Scientist: The target is a universal stress protein from Nocardioides pantholopis: MKLILIGIDGSTTASAAATRAADLASRYGARLHVVCVHRPDSEGRGRVSDAERALAVVQEERARLLAFHDDITIDALPGRPAEVLVEQAADLDADLVVVGNRRLQSPLRGLGSIAGAVTHHAECDVYVVHTT

The starting binder is an antibody Fv: VH: QVQLTESGPGLVAPSQSLSITCTVSGFSLSKRAMHWVRQPPGKGLEWLVVIWAFGNTSYNSALKSRLSISKDNSKSQVFLKMNSLQTDDTAMYYCARGWTPSYWGQGTTLTVSS VL: DIELTQSPATLSVTPGDSVSLSCRASQSVAESLHWYQQKSHESPRLLIKYTLLRHSGIPSRFSGSGSGTDFTLSINSVETEDFGMYFCQQSSRLPTTFGGGTKLEIK

Backbone model:
């Protein structure tokens, strides 16, 4: 186990999944790569702040996660969350992708759209963290 | 073995359109992002466009009005069209795979000249 | 767009020398900074991805460092096959952009 990938969005659900990923990374002596995905915006159409906001999110999350693990890298990447995570996992030869799965309004619901898409399309192991 | 091979017209007159094809093997286009990048003679690299694994596209905004990317997963082909060509569009055109991207074709030369 | 400024423009060295190539970004790109080698008449070859991760098959004499806006590619004990152009690229923001390059040439 060399590299674990986690996607975050600044929500408490994503942070809970990231804490679990940091614990796993610490136990394996792996790198934790933390990504916040933002919408594609080539010129920041009055939205230069979308990329800057995503960067701030991952910087803050790394600072918090240092309480759990010391080998953490971060990125703020343009695209759609599930697509970026699947591509990043392949591009980095990640051993594990960690995704959170928030319980929706119905207890009969299985996976959220991002967790479901990552699980179906990733070529590496996926760990779905159930959060409440 | 991953292979990417570009093919295109070579020489095109100004105001005409470019159509080039990237044929890939050794992986599925449904699983990887594909880019087009160009390099004018003796100059640096300019990213043009990406088509993501799921089919969404992102364009270099400076060129967006002239570019179109598509793919056919079953034929393992990625297509680039560029309209309203001018002499400063003369370049080597590469297709490349991955987010970075990490795999590059050998490129195909486009010369725009009257 | 994020500009990547590479320095020096040309670096003349003898095989066996160790060198460092600089890439400076106009805005923070976090760790989304990649390094390519391009030899004459060849396509780009990815060396280092995400600041410090060697791409598959890249010799250990290549290493990367930096974060945010300042990045370095280091080549420990340059070999004759290492001469050519080196480009940095950022993927933090679209359009993804490339530096102007550093030419590594034999002294």

Where do they meet?

Colleague: The heavy chain meets a helix bearing the target's Glu83, Glu87 and Asp91, while the light chain lies against the strand from Ile74 to Pro78. Every structure and outcome here is computed, not measured. H: and L: mark the binder's heavy and light chains, each numbered sequentially; unprefixed residues are the target's.

Scientist: H:Trp99 rests against Leu77, Pro78, Gln88 and Asp91, and L:Ser92 hydrogen-bonds with His38 and Ala76. Would H:Trp99Arg + L:Ser92Ala be predicted to bind more weakly or strongly than the parent, our best design so far?

Colleague: Probably neither; roughly equal. The arginine bonds to Pro78's backbone and touches Val84 and Glu87, perhaps offsetting the bonds lost at L:92 and nearby L:Glu31. The starting design remains the parent.

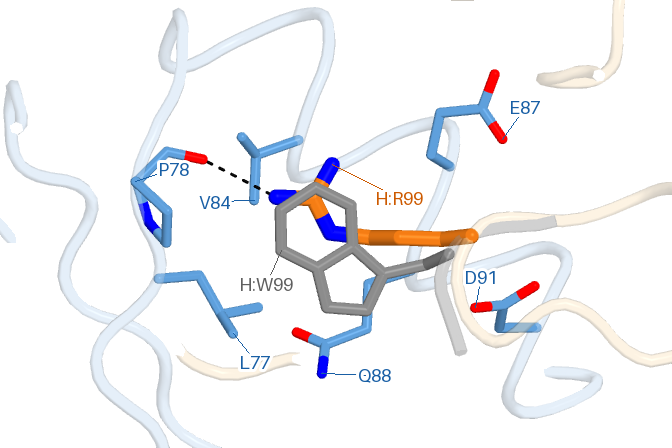
H:Trp99Arg near Pro78, Val84 and Glu87, with the old side chain gray, the new one orange and target residues blue. These views use one predicted model apiece and draw its polar contacts as dashes; a bond that most other predictions lack is treated as absent in the text.

Scientist: H:Gly98 just grazes Asp91. Where does H:Gly98Arg stand relative to the parent?

Colleague: Far behind in predicted binding. No reliable pose emerges, so contacts cannot explain it. The loop may need glycine's small size or backbone freedom.

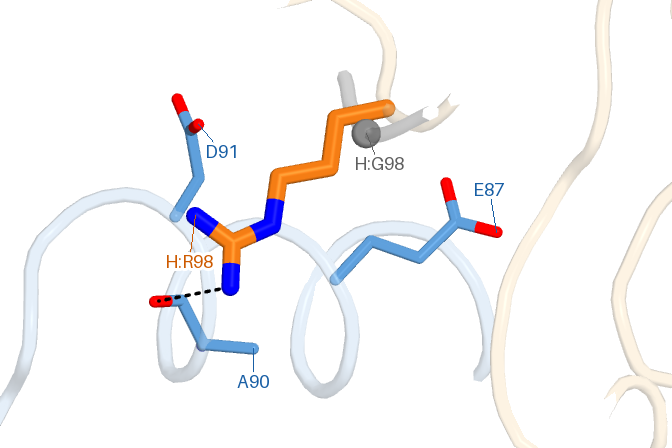
H:Gly98Arg with the target's Glu87, Ala90 and Asp91.

Scientist: H:Arg32 forms a salt bridge with Glu123, and L:Ser32 hydrogen-bonds to Asp75. Does H:Arg32Ala + L:Ser32Asp weaken the modelled interaction?

Colleague: Yes, greatly, and the binder's placement becomes uncertain. Removing a salt bridge and setting a negative charge beside Asp75 could both hurt, but this step cannot separate them.

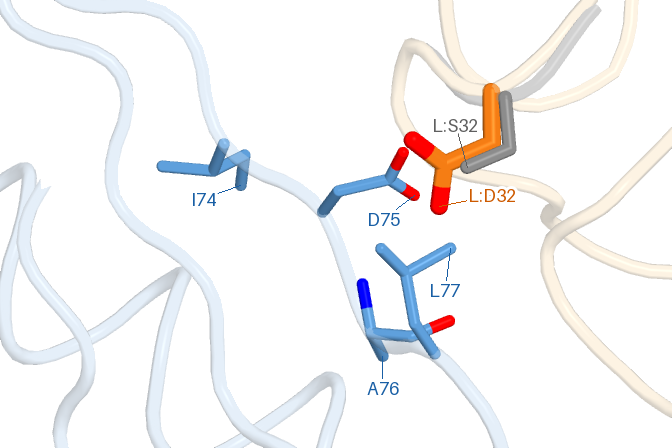
L:Ser32Asp laid onto the parent's pose, near Ile74, Asp75 and Leu77.

Scientist: Back to H:Trp99, lying over Leu77 and Pro78. Would H:Trp99Arg alone be expected to bind more weakly or strongly?

Colleague: Most likely about the same. Arginine makes a salt bridge with Glu87 and bonds to Pro78's backbone, while H:Ala33 loses its backbone bond to Glu87. Polar contacts apparently compensate for the ring's packing without improving on it.

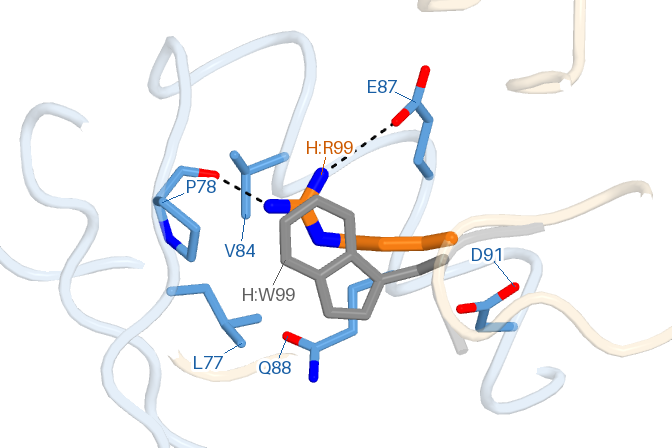
H:Trp99Arg with the target's Leu77, Pro78, Glu87 and Asp91.

Scientist: L:Ser28 brushes Leu55, and L:Ser32 bonds to Asp75. Where does L:Ser28Asn + L:Ser32Gln stand?

Colleague: Level with the parent, by prediction, so neither is kept. The asparagine stays peripheral. Glutamine preserves the Asp75 bond and adds packing against Asp75 and Leu77, though L:Glu31 loses its links to Arg62 and Ile74. L:32 seems to have room for a longer neutral side chain.

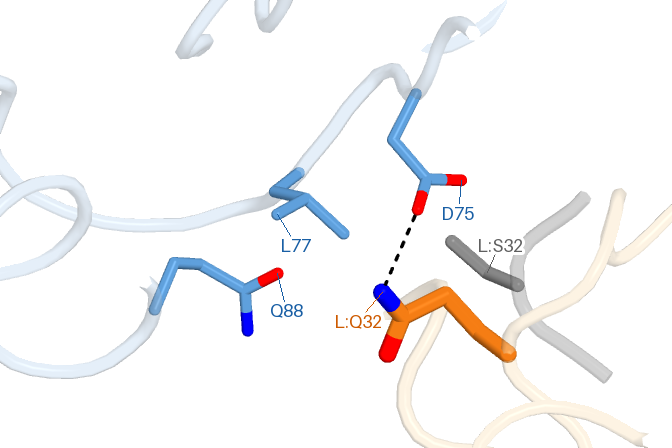
L:Ser32Gln with the target's Asp75, Leu77 and Gln88.

Scientist: H:Ala53 hardly reaches Glu87. Does H:Ala53Leu weaken the interaction?

Colleague: No, the predicted interaction tightens, and this becomes the parent. Leucine settles against Glu83, while the backbones of H:Phe54 and H:Trp99 gain bonds to Glu83 and Glu87, respectively. The larger side chain probably fills space along the helix, where even glutamate offers nonpolar carbons. That appears to outweigh losing H:Thr100's bond to Asp91 and L:Glu31's salt bridge with Arg62.

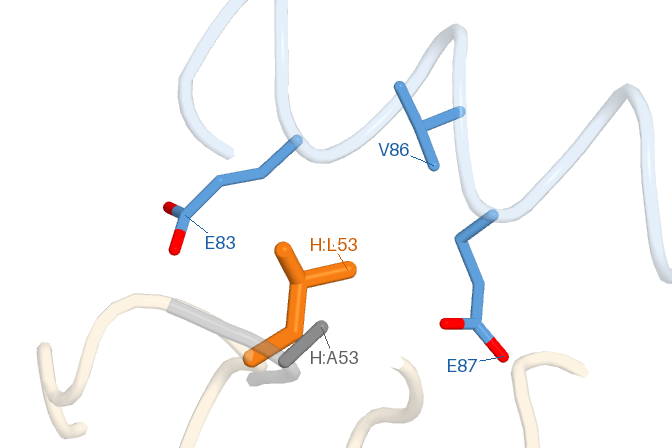
H:Ala53Leu with the target's Glu83, Val86 and Glu87.

Scientist: Next door, H:Phe54 lies against Glu83 and His121. Would H:Phe54Tyr bind more weakly or strongly than the new parent?

Colleague: Much more weakly, the prediction says. Tyrosine keeps that packing and hydrogen-bonds to His121, but the backbone bond to Glu83 disappears, as do H:Asn56's bond to Arg80 and some H:Trp99 packing. Accommodating the hydroxyl may shift the loop, costing more than the new bond returns.

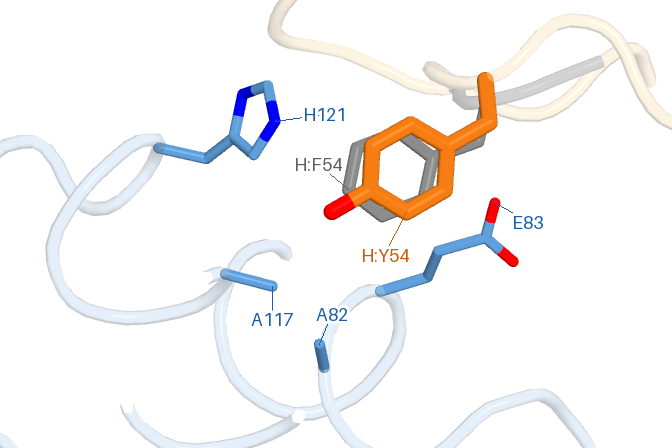
H:Phe54Tyr with the target's Ala82, Glu83 and His121.

Scientist: H:Thr100 now only skims Asp91. Where does H:Thr100Tyr stand?

Colleague: Far behind the parent in computed binding. The ring leans on Asp91, but neighbouring H:Trp99 loses its hold on Val84 and Glu87. The bulk plausibly pushes this loop out of position, despite contacts gained by the light chain.

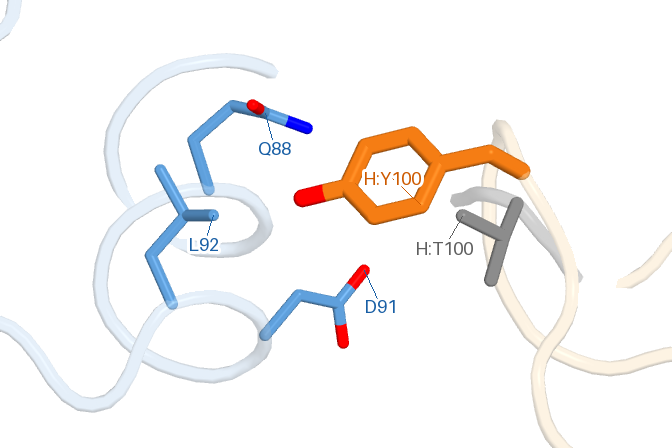
H:Thr100Tyr with the target's Gln88, Asp91 and Leu92.

Scientist: H:Phe54 contacts Glu83 and His121, while H:Ser102 scarcely meets Asp91. Does H:Phe54Val + H:Ser102Asn weaken the interaction?

Colleague: Yes, it is predicted to. Valine loses His121 and only grazes Glu83, and H:Leu53 also comes away from Glu83. The asparagine remains marginal. The missing ring is the likelier cause, although neither substitution is tested alone.

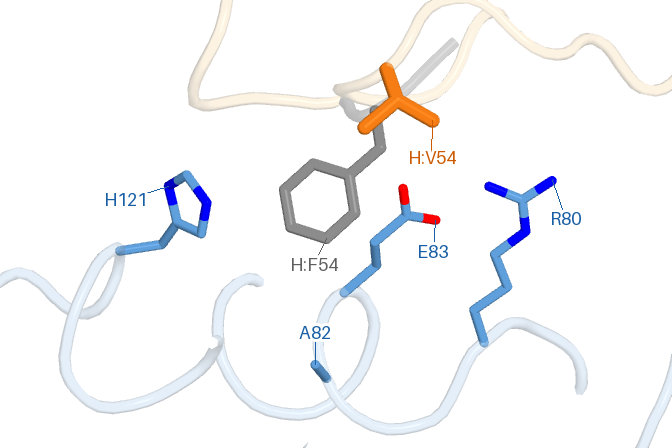
H:Phe54Val with the target's Arg80, Glu83 and His121.

Scientist: L:Tyr50 hydrogen-bonds to Gln88 and Asp91 and nestles against Leu92. Would L:Tyr50Ser bind more weakly or strongly?

Colleague: Probably neither; the predictions are roughly equal, and the parent stays. Serine gives up those contacts and bonds to Asp75, while the heavy chain gains packing along the helix. Those gains may explain why such a well-connected tyrosine is replaceable.

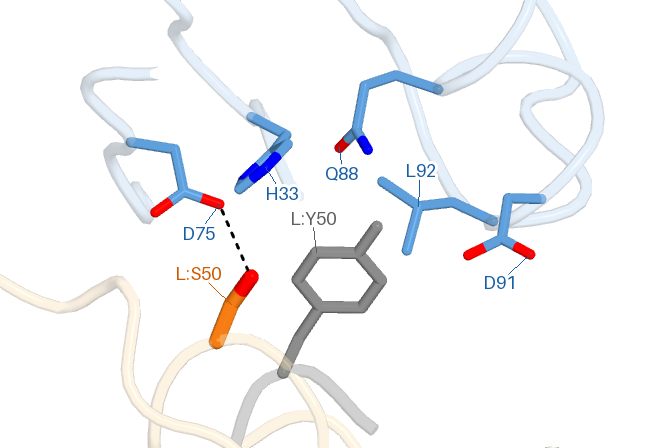
L:Tyr50Ser with the target's Asp75, Gln88, Asp91 and Leu92.

Scientist: H:Trp99 spans Leu77, Pro78 and the helix from Val84 to Asp91. L:Glu31 only brushes Thr73, Ile74 and Asp75. Where does H:Trp99Ser + L:Glu31Tyr stand?

Colleague: Ahead in predicted binding, so both are carried forward. Serine hydrogen-bonds to Asp91, and its backbone bonds to Glu87 and Asp91. Tyrosine lies against Thr73 and Ile74, its backbone pairing with Ile74's and bonding to Asp75. A closer fit to the strand may help, as may removing a negative charge near Asp75, but neither substitution can take the credit alone.

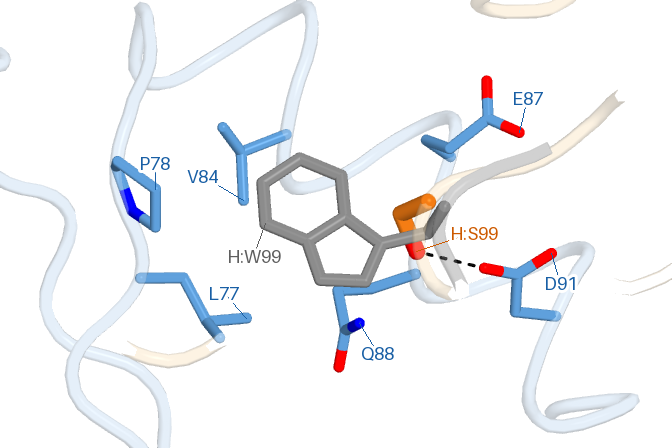
H:Trp99Ser with the target's Leu77, Pro78, Glu87 and Asp91.

Scientist: H:Asn56 touches Arg80 and hydrogen-bonds to Glu83. Does H:Asn56Ser weaken the interaction?

Colleague: No, the modelled interaction is essentially unaffected. Serine loses the Arg80 contact but keeps the Glu83 bond, which may be the more useful one. H:Lys31 also gains a salt bridge with Glu123. The parent keeps its asparagine.

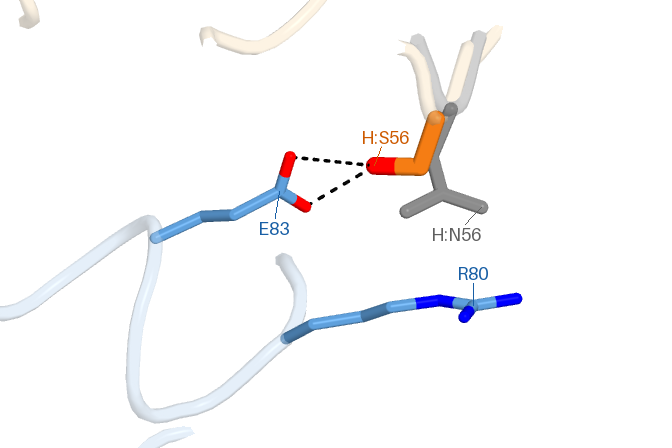
H:Asn56Ser with the target's Arg80 and Glu83.

Scientist: Take that same Glu83-bonded asparagine, plus L:Arg93, which rests on Ala51. Would H:Asn56Pro + L:Arg93Tyr bind more weakly or strongly?

Colleague: Far more weakly, by prediction. Tyrosine still meets Ala51 and proline still meets Arg80, but the Glu83 bond is gone, along with H:Trp52's packing there. Proline cannot donate a hydrogen bond and may distort the loop. Losing arginine's charge near an acidic surface could also contribute.

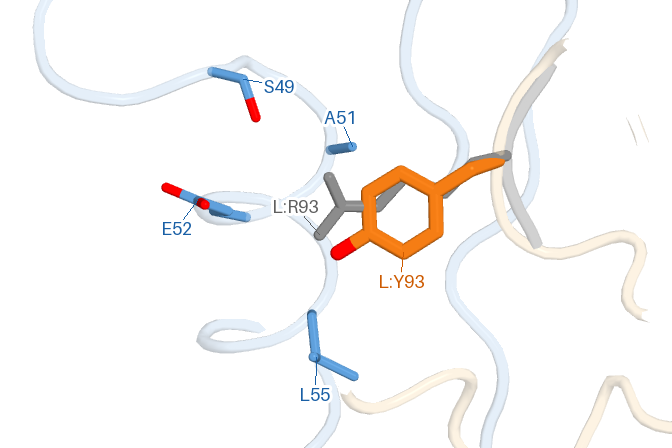
L:Arg93Tyr with the target's Ser49, Ala51 and Glu52.

Scientist: L:Ala30 sits against Ile74 and Asp75. Where does L:Ala30His stand?

Colleague: Far behind the parent in expected binding. Histidine contacts Leu55 instead, and L:Tyr31 loses its strand packing and its bond to Asp75. The ring is probably too large for alanine's place and lifts the loop away.

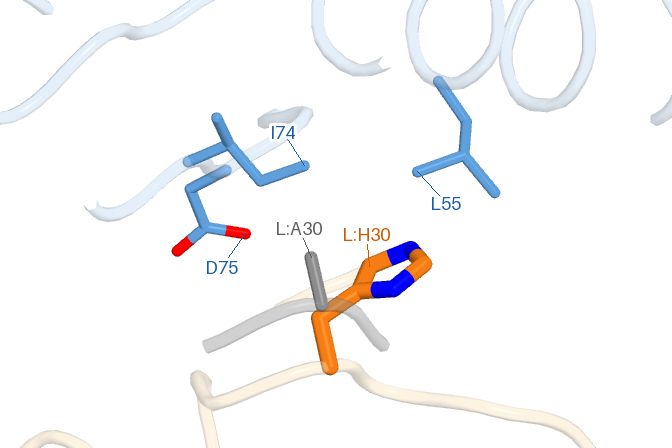
L:Ala30His with the target's Leu55, Ile74 and Asp75.

Scientist: Which design comes out best overall?

Colleague: The one carrying H:Ala53Leu + H:Trp99Ser + L:Glu31Tyr, predicted to bind far better than the start, with a confidently modelled interface: VH: QVQLTESGPGLVAPSQSLSITCTVSGFSLSKRAMHWVRQPPGKGLEWLVVIWLFGNTSYNSALKSRLSISKDNSKSQVFLKMNSLQTDDTAMYYCARGSTPSYWGQGTTLTVSS VL: DIELTQSPATLSVTPGDSVSLSCRASQSVAYSLHWYQQKSHESPRLLIKYTLLRHSGIPSRFSGSGSGTDFTLSINSVETEDFGMYFCQQSSRLPTTFGGGTKLEIK

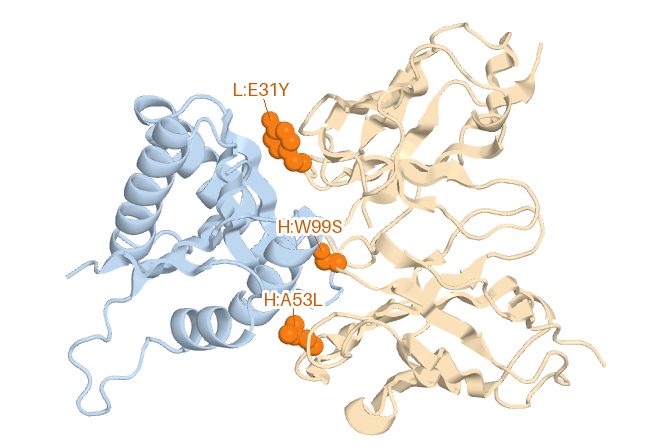
The whole final complex, target pale blue and binder pale orange, with side chains that differ from the start as orange spheres.

Scientist: So what does this target want from a binder?

Colleague: The predictions favor a close fit to both the acidic helix and the strand. Along the helix, that means leucine at H:53, phenylalanine at H:54 against Glu83 and His121, and a small hydrogen-bonding side chain at H:56. Along the strand, they favor a small residue at L:30, a neutral polar one at L:32, and tyrosine at L:31, seen only together with serine at H:99. The best design also retains H:Arg32's salt bridge with Glu123. H:99 and L:50 accept quite different side chains, so extensive contact need not make a residue essential.

They disfavor arginine at H:98, tyrosine at H:100 and histidine at L:30, probably for their bulk, and even an added hydroxyl at H:54. With less certainty, because each came in a pair, they also argue against valine at H:54, proline at H:56, aspartate at L:32, and removing the arginines at H:32 and L:93.